# An antibody Fv against a Lentilactobacillus cold-shock domain

The surface covered by this antibody Fv was a face of β-strands, rich in exposed phenylalanines, together with a neighbouring polar loop. It belonged to a cold-shock domain (CSD)-containing protein from Lentilactobacillus. All structures and effects on binding described here came from computational prediction, and none from measurement.

Target sequence: MLKGTIKSYNSKNAFGFIKQEAGEDLFFFKNAFPEDQYHRIQENAKVTYVVVEGQKGPQAAKAQIED

Starting design: VH: QVQLVQSGAEVKKPGSSVKVSCKASGGDFDWNYIIWVRQAPGQGLEWMGRIIPVLDRTNYAQKFQGRVTITADKSTTTAYMELSSLRSEDTAVYYCAREQFSDGYWITEDWGQGTLVTVSS VL: DIQMTQSPSTLSASVGDRVTITCRASQSVGDDLAWYQQKPGKAPKLLIYKADNLQSGVPSRFSGSGSGTEFTLTISSLQPDDFATYYCQQDARRVSTFGQGTKLEIK

Predicted structure:
């Protein structure tokens, strides 16, 4: 599991970007997170995730908001 | 309704640069990709690059790397494509298009009217 | 950059024919492939996205199939309005590419 911070999120469009510890900002769709965490998706939230191949290259999957 | 309006046709000399604008109305400009695609007379579509304004992040096709610069002005909801060191082979219609994220996927639905750039001596 | 190759380059067919156009990728693109129709003097129009999803407002005679490196666009019964050039586009990487196009001529 990698660690990062949500850089930006658009709840209307349901996607955002994670600032990674290394590399460029990483795309995520809200469904990378468990549904019970959707209300916690916001700027500066600390997250864990894995990287998978998405439509435009790398994207986040199996994401979790850290407490 | 989303509309993309491009700047007018241009005639350029070899070695110069051109900057084409793409004004977006409607939608959520910062959170959509704007792509640039060109088509030389009688030829196919050629993907040049894209920008997503919220990150100011670009990707360029290898063929254009070093000659193309794509920018966005969030305050005017306008994207720009600048192509430098023009040659006669750069004579083409240049399109902008909008990619919107919908139901887990990016789709390209909205296109500008195209801008003819003619490069001649 | 991934190369996209369409075949045939030109296709002649009659109204009512079943038409198939193929697109091959130099590397796997999963299902991140779109099909566009373009008529002379006009911007391209999206037909199919994510390999096999019909865009809203596109007639149901159009369909897409395939994954990985091979894809097809099928028109089940060709209509006069279908005279156009067709392009595939992969969007599976940071850099996208179009196929070279297939010109569909109606006999």
């Amino acid at each position: 599991m990698l660690k990062g911070t949500i850089k930006s999120y658009n709840s209307k469009n349901a996607f955002g970007f994670i600032k990674q510890e290394a590399g460029e900002d990483l795309f995520f769709f809200k469904n990378a997170f468990p549904e019970d965490q959707y209300h916690r998706i916001q700027e500066n939230a600390k997250v864990t995730y894995v990287v998978v191949e998405g439509q435009k290259g790398p994207q986040a999957a199996k994401a979790q908001i850290e407490d | 309704q989303v509309q993309l309006v491009q700047s007018g046709a241009e005639v350029k000399k070899p070695g110069s640069s051109v900057k084409v604008s793409c004004k977006a109305s409607g939608g959520d400009f910062d959170w959509n990709y704007i792509i640039w695609v060109r088509q030389a007379p009688g030829q196919g579509l050629e993907w040049m690059g894209r920008i997503i304004p919220v990150l100011d992040r670009t990707n360029y096709a290898q063929k254009f790397q070093g000659r193309v610069t794509i920018t966005a002005d969030k305050s005017t909801t306008t994207a720009y494509m600048e192509l430098s060191s023009l040659r006669s082979e750069d004579t083409a219609v240049y399109y902008c298009a909008r990619e919107q994220f919908s139901d887990g996927y990016w789709i390209t639905e909205d296109w500008g009217q195209g801008t003819l750039v003619t490069v001649s001596s | 950059d991934i190369q996209m190759t369409q075949s045939p380059s030109t296709l002649s067919a009659s109204v009512g024919d079943r038409v198939t156009i193929t697109c091959r990728a130099s590397q796997s693109v999963g299902d991140d492939l779109a099909w566009y129709q373009q008529k002379p003097g006009k911007a391209p129009k999206l037909l199919i996205y994510k390999a096999d999803n019909l865009q809203s407002g596109v007639p149901s005679r159009f369909s897409g199939s395939g994954s990985g490196t091979e894809f097809t666009l099928t028109i089940s019964s060709l209509q006069p309005d279908d005279f156009a050039t067709y392009y595939c586009q992969q969007d599976a990487r940071r850099v996208s590419t179009f196929g070279q196009g297939t010109k569909l001529e109606i006999k």

Numbering runs sequentially along each chain, not by an antibody scheme. Binder residues carry the prefix VH or VL, and unprefixed residues are the target's.

At the start, VH loops covered the aromatic patch of F15, F17 and F27 and reached F29. The acidic pair E24 and D25 lay nearby, and both chains met the loop bearing Q55 and K56. Each step applied one or more swaps to the reference, the best design up to that point, and only an improvement replaced it.

## Step 1: CDR-L3

The swap VL R94->V was predicted to be strongly deleterious. The arginine had formed a salt bridge with E24, rested against P58 and shared a backbone hydrogen bond with K56, whereas valine only grazed K56. A short, β-branched side chain may have suited this part of the loop poorly.

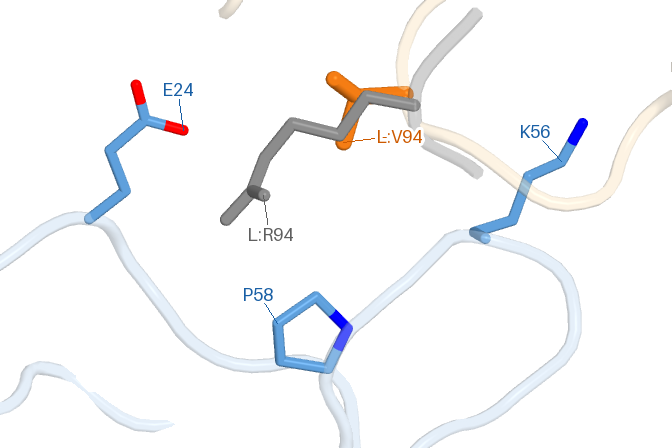
VL R94->V is shown with the old side chain in gray, the new one in orange, and target E24, K56 and P58 in blue. Each close-up shows one of several predicted models, with close polar atoms joined by dashes; the discussion ignores those that don't recur across predictions.

## Step 2: CDR-H2

With VH R50->Y, computed binding went down. The arginine had lain against K56 despite their like charges. Tyrosine removed that repulsion but found no lasting contact, while VH I52 left F17 and VL R94 lost its backbone bond to K56. The arginine's fit apparently outweighed its electrostatic cost.

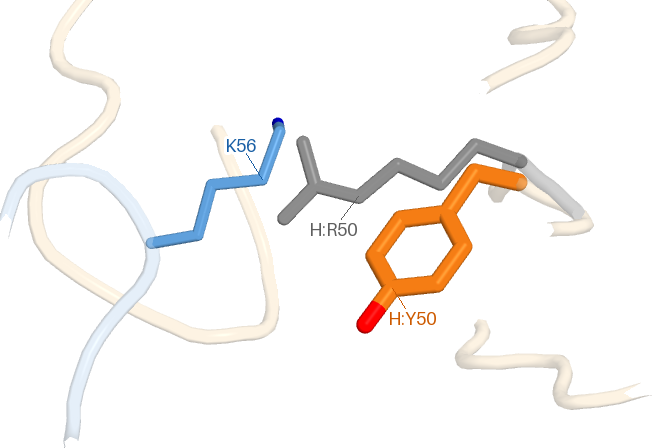
VH R50->Y is shown beside target K56.

## Step 3: CDR-H1 and CDR-H3

VH Y33->P / VH F101->Y / VH Y105->N came out far behind in the prediction. The original rings had met K56, the phenylalanine patch and Q55, respectively. The variant could not be placed reliably on the target, so its contacts were unknown and no single swap could be blamed.

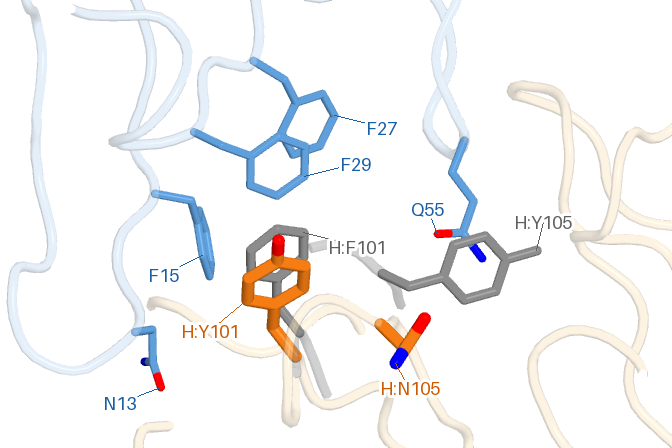
VH F101->Y / VH Y105->N appears with target N13, F15, F27, F29 and Q55.

## Step 4: CDR-H3 and CDR-L3

VH G104->Y / VL R93->Y / VL R94->Y was markedly inferior by the score. VH Y104 gained packing against F29 and N31, and VL Y93 stayed marginal. VL Y94 kept the contacts with K56 and P58 but lacked the E24 salt bridge, and VH L55 left D25. The added aromatic surface seemingly did not repay the disturbance.

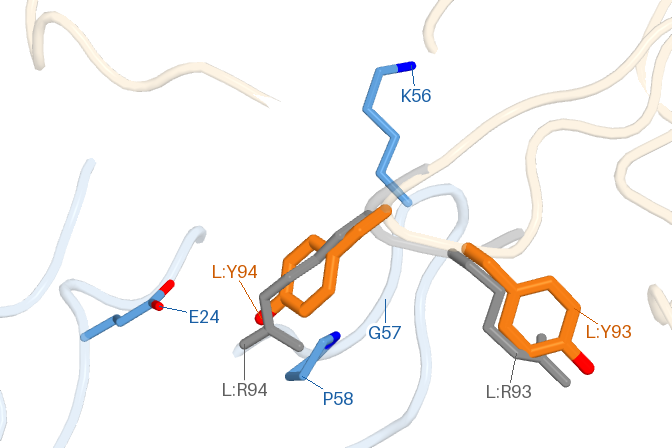
VL R93->Y / VL R94->Y is drawn with target E24, K56, G57 and P58.

## Step 5: CDR-H3 and CDR-L3

After VH Y105->F / VL D91->Y / VL R93->K, computed binding fell steeply. VL D91 had hydrogen-bonded to Q55 and paired with K56, but tyrosine offered only a backbone bond to Q55. VH F105 lost hold of Q55, VL K93 merely brushed it, and the surrounding hydrogen bonds rearranged. Removing a countercharge from the target's lysine was a plausible cause, though not tested alone.

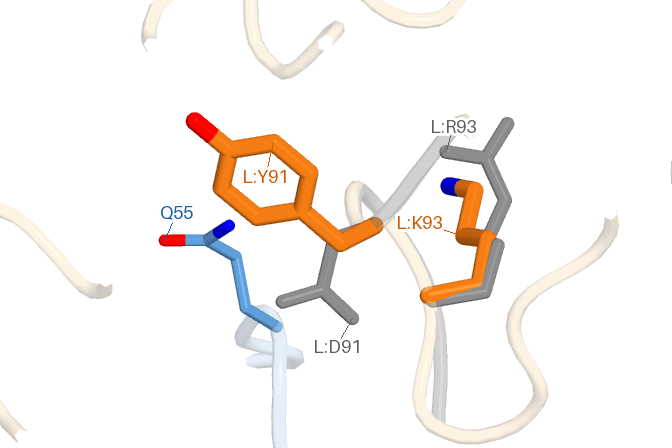
VL D91->Y / VL R93->K is shown at target Q55, with the old binder laid onto the new pose.

## Step 6: CDR-H3

The single swap VH F101->W was predicted to be highly deleterious. Phenylalanine had contacted F15, F27 and F29, and tryptophan no longer met F27. Backbone bonds from CDR-L3 to Q55 and K56 also disappeared, as did the packing of VH Y105 against Q55. The larger ring probably shifted the binder enough to loosen its hold on the target loop.

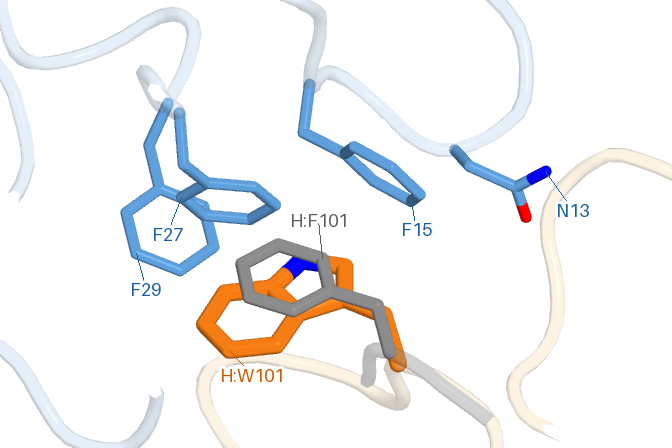
VH F101->W appears among target N13, F15, F27 and F29.

## Step 7: CDR-H2, CDR-L1 and CDR-L3

VH L55->T / VL G30->Y / VL A92->R came out ahead in the prediction and became the reference. Where leucine had simply leaned on K7 and D25, threonine hydrogen-bonded to them while still touching F17. Its hydroxyl and methyl groups plausibly suited this border between charged and aromatic surface.

VL R92 packed against Q55 in place of the alanine's backbone bond, and VL Y30 made no persistent contact. VL D91 gained a backbone bond to Q55, while some VH contacts with Q55 and N13 lapsed. The gain could be credited only to the set.

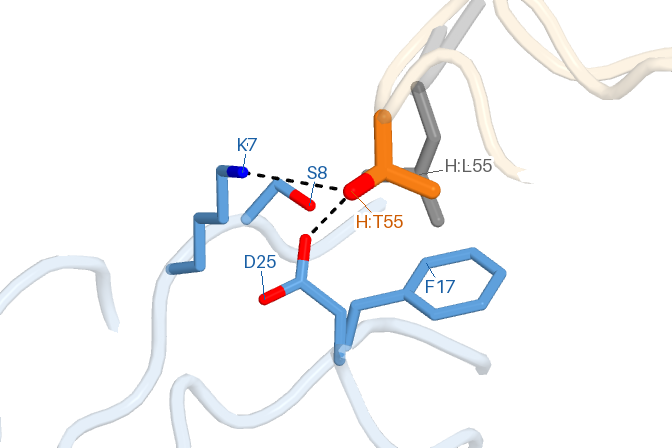
VH L55->T is drawn with target K7, S8, F17 and D25.

## Step 8: CDR-H1, CDR-H2 and CDR-L3

Against the new reference, VH Y33->R / VH R50->Q / VL D91->H was far inferior by the score. Each replaced residue had bordered K56, and no trustworthy complex emerged without them. Losing an aromatic wall and a negative charge together may have dismantled the lysine's pocket.

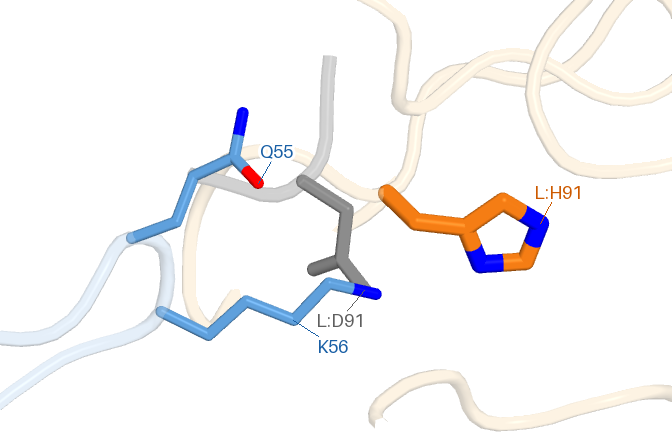
VL D91->H is shown beside target Q55 and K56.

## Step 9: CDR-H1 and CDR-L1

VH W31->Y / VH Y33->D / VL D32->G sent computed binding sharply down. VH W31 had covered S8, Y9, N10 and F15, while VH Y33 had flanked K56 and VL D32 had touched Q55. Every replacement was smaller, which suggested lost packing, but the modelled placement was too uncertain to confirm it.

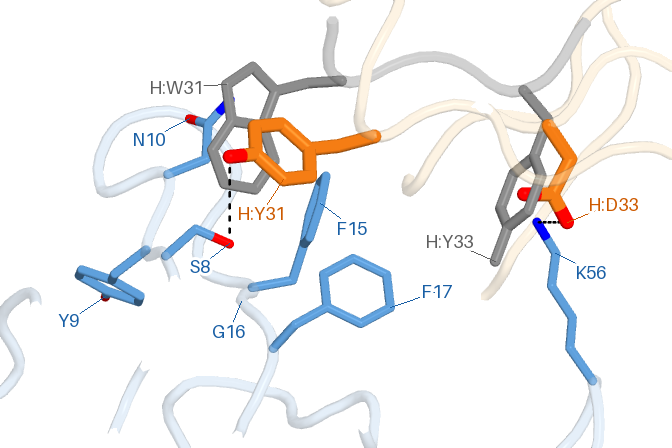
VH W31->Y / VH Y33->D appears with target S8 to N10, F15 to F17, and K56.

## Step 10: CDR-H1 and CDR-L3

The combination VH W31->R / VL R92->D / VL R93->Y fell far behind in the prediction. In the reference, the tryptophan lay across the strands, VL R92 rested on Q55, and VL R93 bonded to the Q55 backbone. The variant had no dependable binding geometry, which left the cause unresolved.

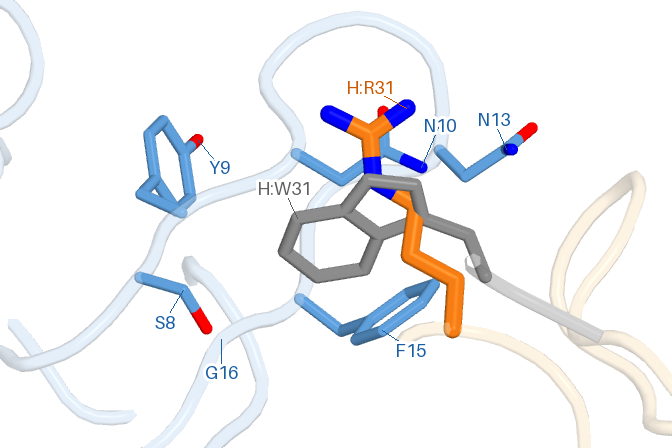
VH W31->R is drawn with target S8, Y9, N10, N13, F15 and G16.

## Step 11: CDR-L3

Tried alone, VL R94->Y was predicted to be strongly deleterious. Tyrosine lay against G57 and P58 but gave up the E24 salt bridge. Elsewhere VH T55 lost its bond to D25, although VH W31 reached F17. Either the missing charge or the bulky ring could have been costly in the loop as it then stood.

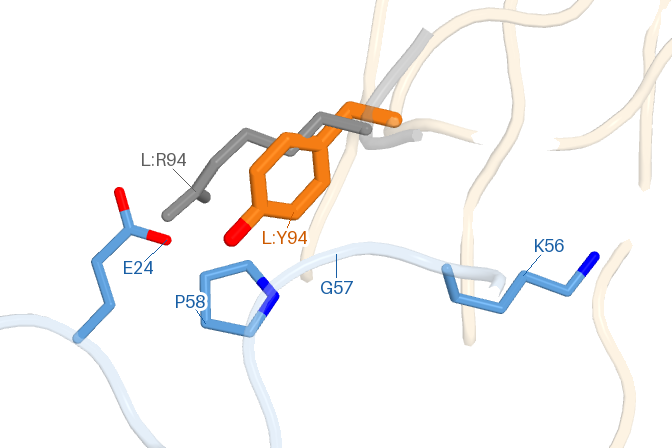
VL R94->Y is shown with target E24, K56, G57 and P58.

## Step 12: CDR-H2

With VH R57->G, computed binding went up, and the swap was carried forward. The arginine had formed a salt bridge with E24, whereas glycine made no stable contact. VL D91 gained a hydrogen bond to Q55, and VH T55 lost its bond to D25. These changes did not readily explain the improvement, though glycine may have relieved strain in the loop.

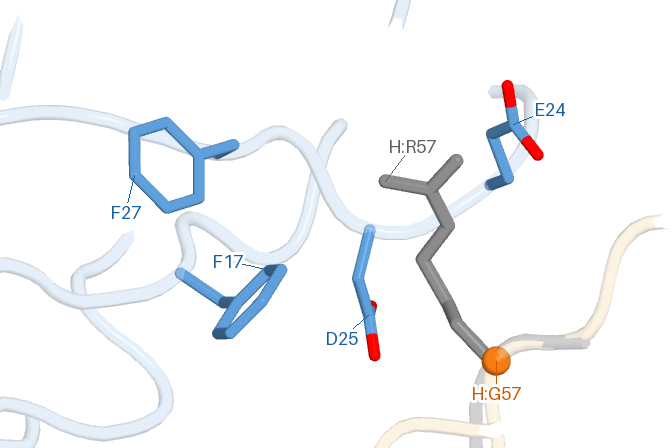
VH R57->G appears with target F17, E24, D25 and F27.

## Step 13: CDR-H3, CDR-L2 and CDR-L3

VH E99->D / VL N53->S / VL R93->G was predicted to be about neutral and was not kept. The shorter acid still paired with K56, VL G93 preserved the backbone bond to Q55, and VL position 53 remained out of steady contact. CDR-H3 gained contacts with F27 and Q55 as VL R92 left Q55. The swaps appeared to conserve the chemistry that mattered.

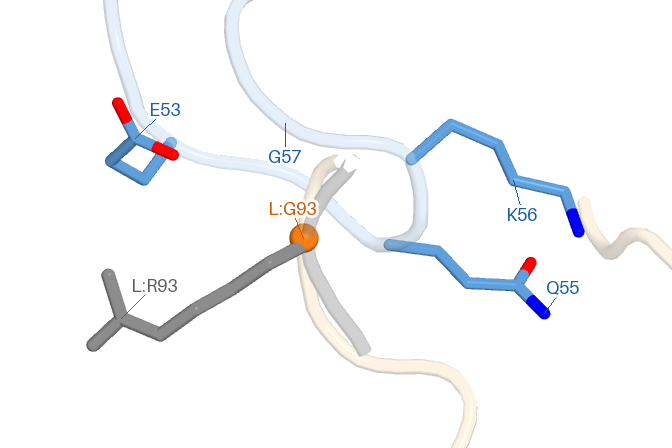
VL R93->G is drawn with target E53, Q55, K56 and G57.

## Step 14: CDR-H1

VH W31->H proved greatly inferior by the score. Tryptophan had spanned S8, Y9, N10, F15 and F17, but histidine reached only N10 and F15. Because this swap stood alone, it gave the clearest indication that these strands called for a ring as broad as indole.

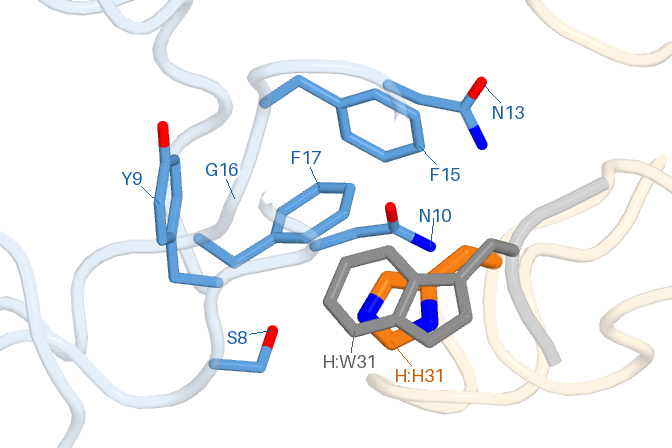
VH W31->H is shown against target S8 to N10, N13, and F15 to F17.

## Step 15: CDR-H1, CDR-H3 and CDR-L3

For VH D28->S / VH F101->Q / VL D91->E, computed binding dropped a long way. Serine lost the hydrogen bond to N10, and glutamine still met F15 and F29 but without an aromatic face. VL E91 kept its charge yet lost the bonds to Q55 and K56, suggesting that length mattered there. Q55 also exchanged other CDR-L3 contacts for CDR-H3 ones. The individual costs could not be separated.

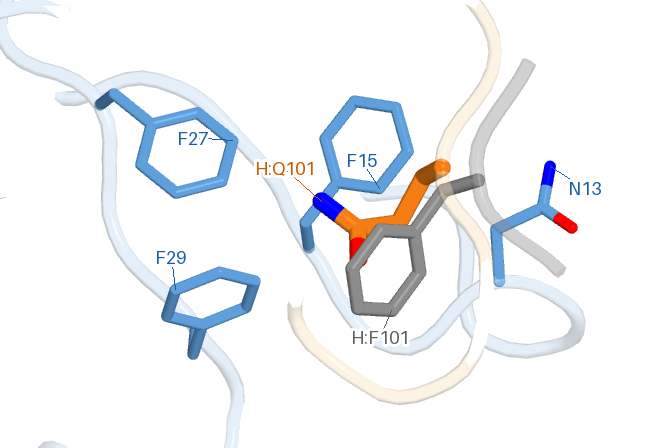
VH F101->Q appears among target N13, F15, F27 and F29.

## Step 16: CDR-H3 and CDR-L3

VH D103->E / VL R93->G / VL R94->L was superior by the score and became the reference. VH position 103 had no regular contact before or after, and VL G93 retained the backbone bond to Q55. VL L94 surrendered the E24 salt bridge and only skimmed K56, G57 and P58.

The gains lay elsewhere: VL K50 hydrogen-bonded to Q55, VL R92 reached G54, and VH W31 extended over G16. Glycine may have let the loop settle around leucine, but no swap was isolated. The salt bridge, also lost in steps 1, 4 and 11, was evidently dispensable in this setting.

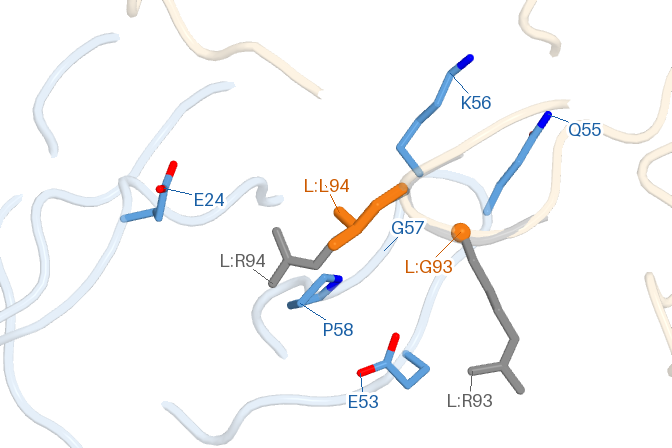
VL R93->G / VL R94->L is drawn with target E24, E53, and Q55 to P58.

## Step 17: CDR-H1, CDR-H2 and CDR-L1

VH Y33->L / VH R50->Y / VL D32->N came out behind in the prediction. Leucine and asparagine maintained the packing against K56 and Q55, respectively. VH R50 had by now been hydrogen-bonding to the K56 backbone, whereas tyrosine scarcely reached that residue. VH W31 slipped off G16 and F17, although CDR-H3 gained contacts. The resemblance to step 2 pointed to the arginine's loss as a likely contributor.

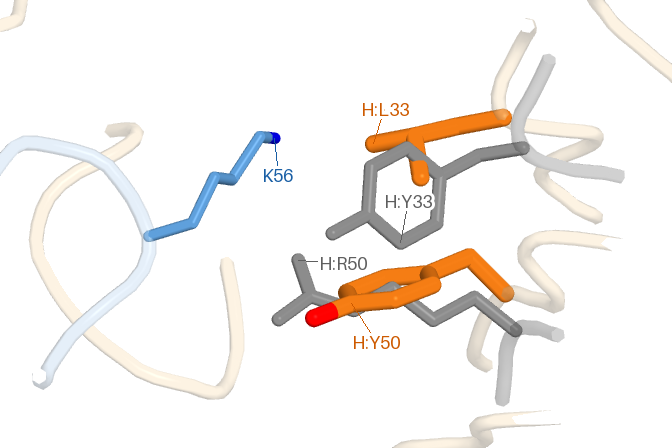
VH Y33->L / VH R50->Y is shown beside target K56.

## Step 18: CDR-H1 and CDR-L3

VH Y33->Q / VL R92->S / VL L94->K was predicted to be severely deleterious. VH Y33 had supported K56, VL R92 had covered G54 and Q55, and VL L94 had been peripheral. Thinner packing around the target loop was a possible cause, but the variant's position was too doubtful to interpret.

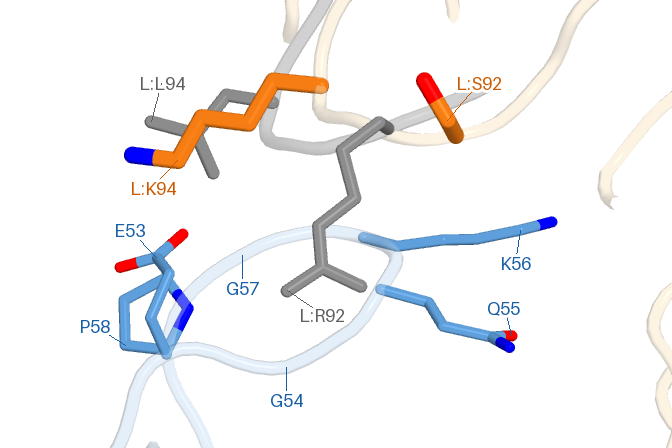
VL R92->S / VL L94->K appears with target E53 through P58.

## The final design

The best design overall was the reference set in step 16, which came out far ahead of the start in the prediction and had a confidently modelled interface. It carried VH L55->T / VH R57->G / VH D103->E and VL G30->Y / VL A92->R / VL R93->G / VL R94->L.

Final sequence: VH: QVQLVQSGAEVKKPGSSVKVSCKASGGDFDWNYIIWVRQAPGQGLEWMGRIIPVTDGTNYAQKFQGRVTITADKSTTTAYMELSSLRSEDTAVYYCAREQFSEGYWITEDWGQGTLVTVSS VL: DIQMTQSPSTLSASVGDRVTITCRASQSVYDDLAWYQQKPGKAPKLLIYKADNLQSGVPSRFSGSGSGTEFTLTISSLQPDDFATYYCQQDRGLVSTFGQGTKLEIK

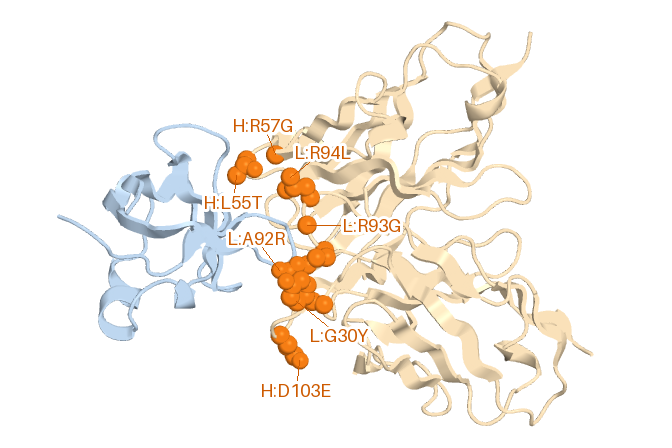
The whole final complex is shown with the target in pale blue, the binder in pale orange, and side chains that differ from the start as orange spheres.

## What this target asked of a binder

On the strand face, the predictions favored hydrophobic side chains of particular sizes. Tryptophan at VH 31 covered S8 to N10 and F15 to F17, and phenylalanine at VH 101 met F15 and F29. VH W106, VH I52 and VH V54 completed the cover, although they were never varied. At the polar rim, the favored design had VH D28 bonded to N10 and a small threonine at VH 55.

At the target loop, the predictions favored enclosing K56 between the acids VH E99 and VL D91, with VH Y33, VH R50 and VH W106 as walls. Aspartate appeared acceptable at VH 99, whereas every variant that altered VL D91 or VH Y33 fell behind, always in company with other swaps. Q55 was held by VL D32, VL K50, VL D91, VL R92 and the backbone of VL 93, where glycine sufficed.

The changes to avoid, by these predictions, were a smaller ring at VH 31, a larger one at VH 101, tyrosine at VH 50, and wholesale rebuilding of the K56 pocket. VL 94 needed care, since valine and tyrosine were costly alone but leucine was accepted alongside other swaps. Salt bridges to E24 were not required, as the most favored design gave them up while keeping its aromatic cover and its hold on Q55 and K56.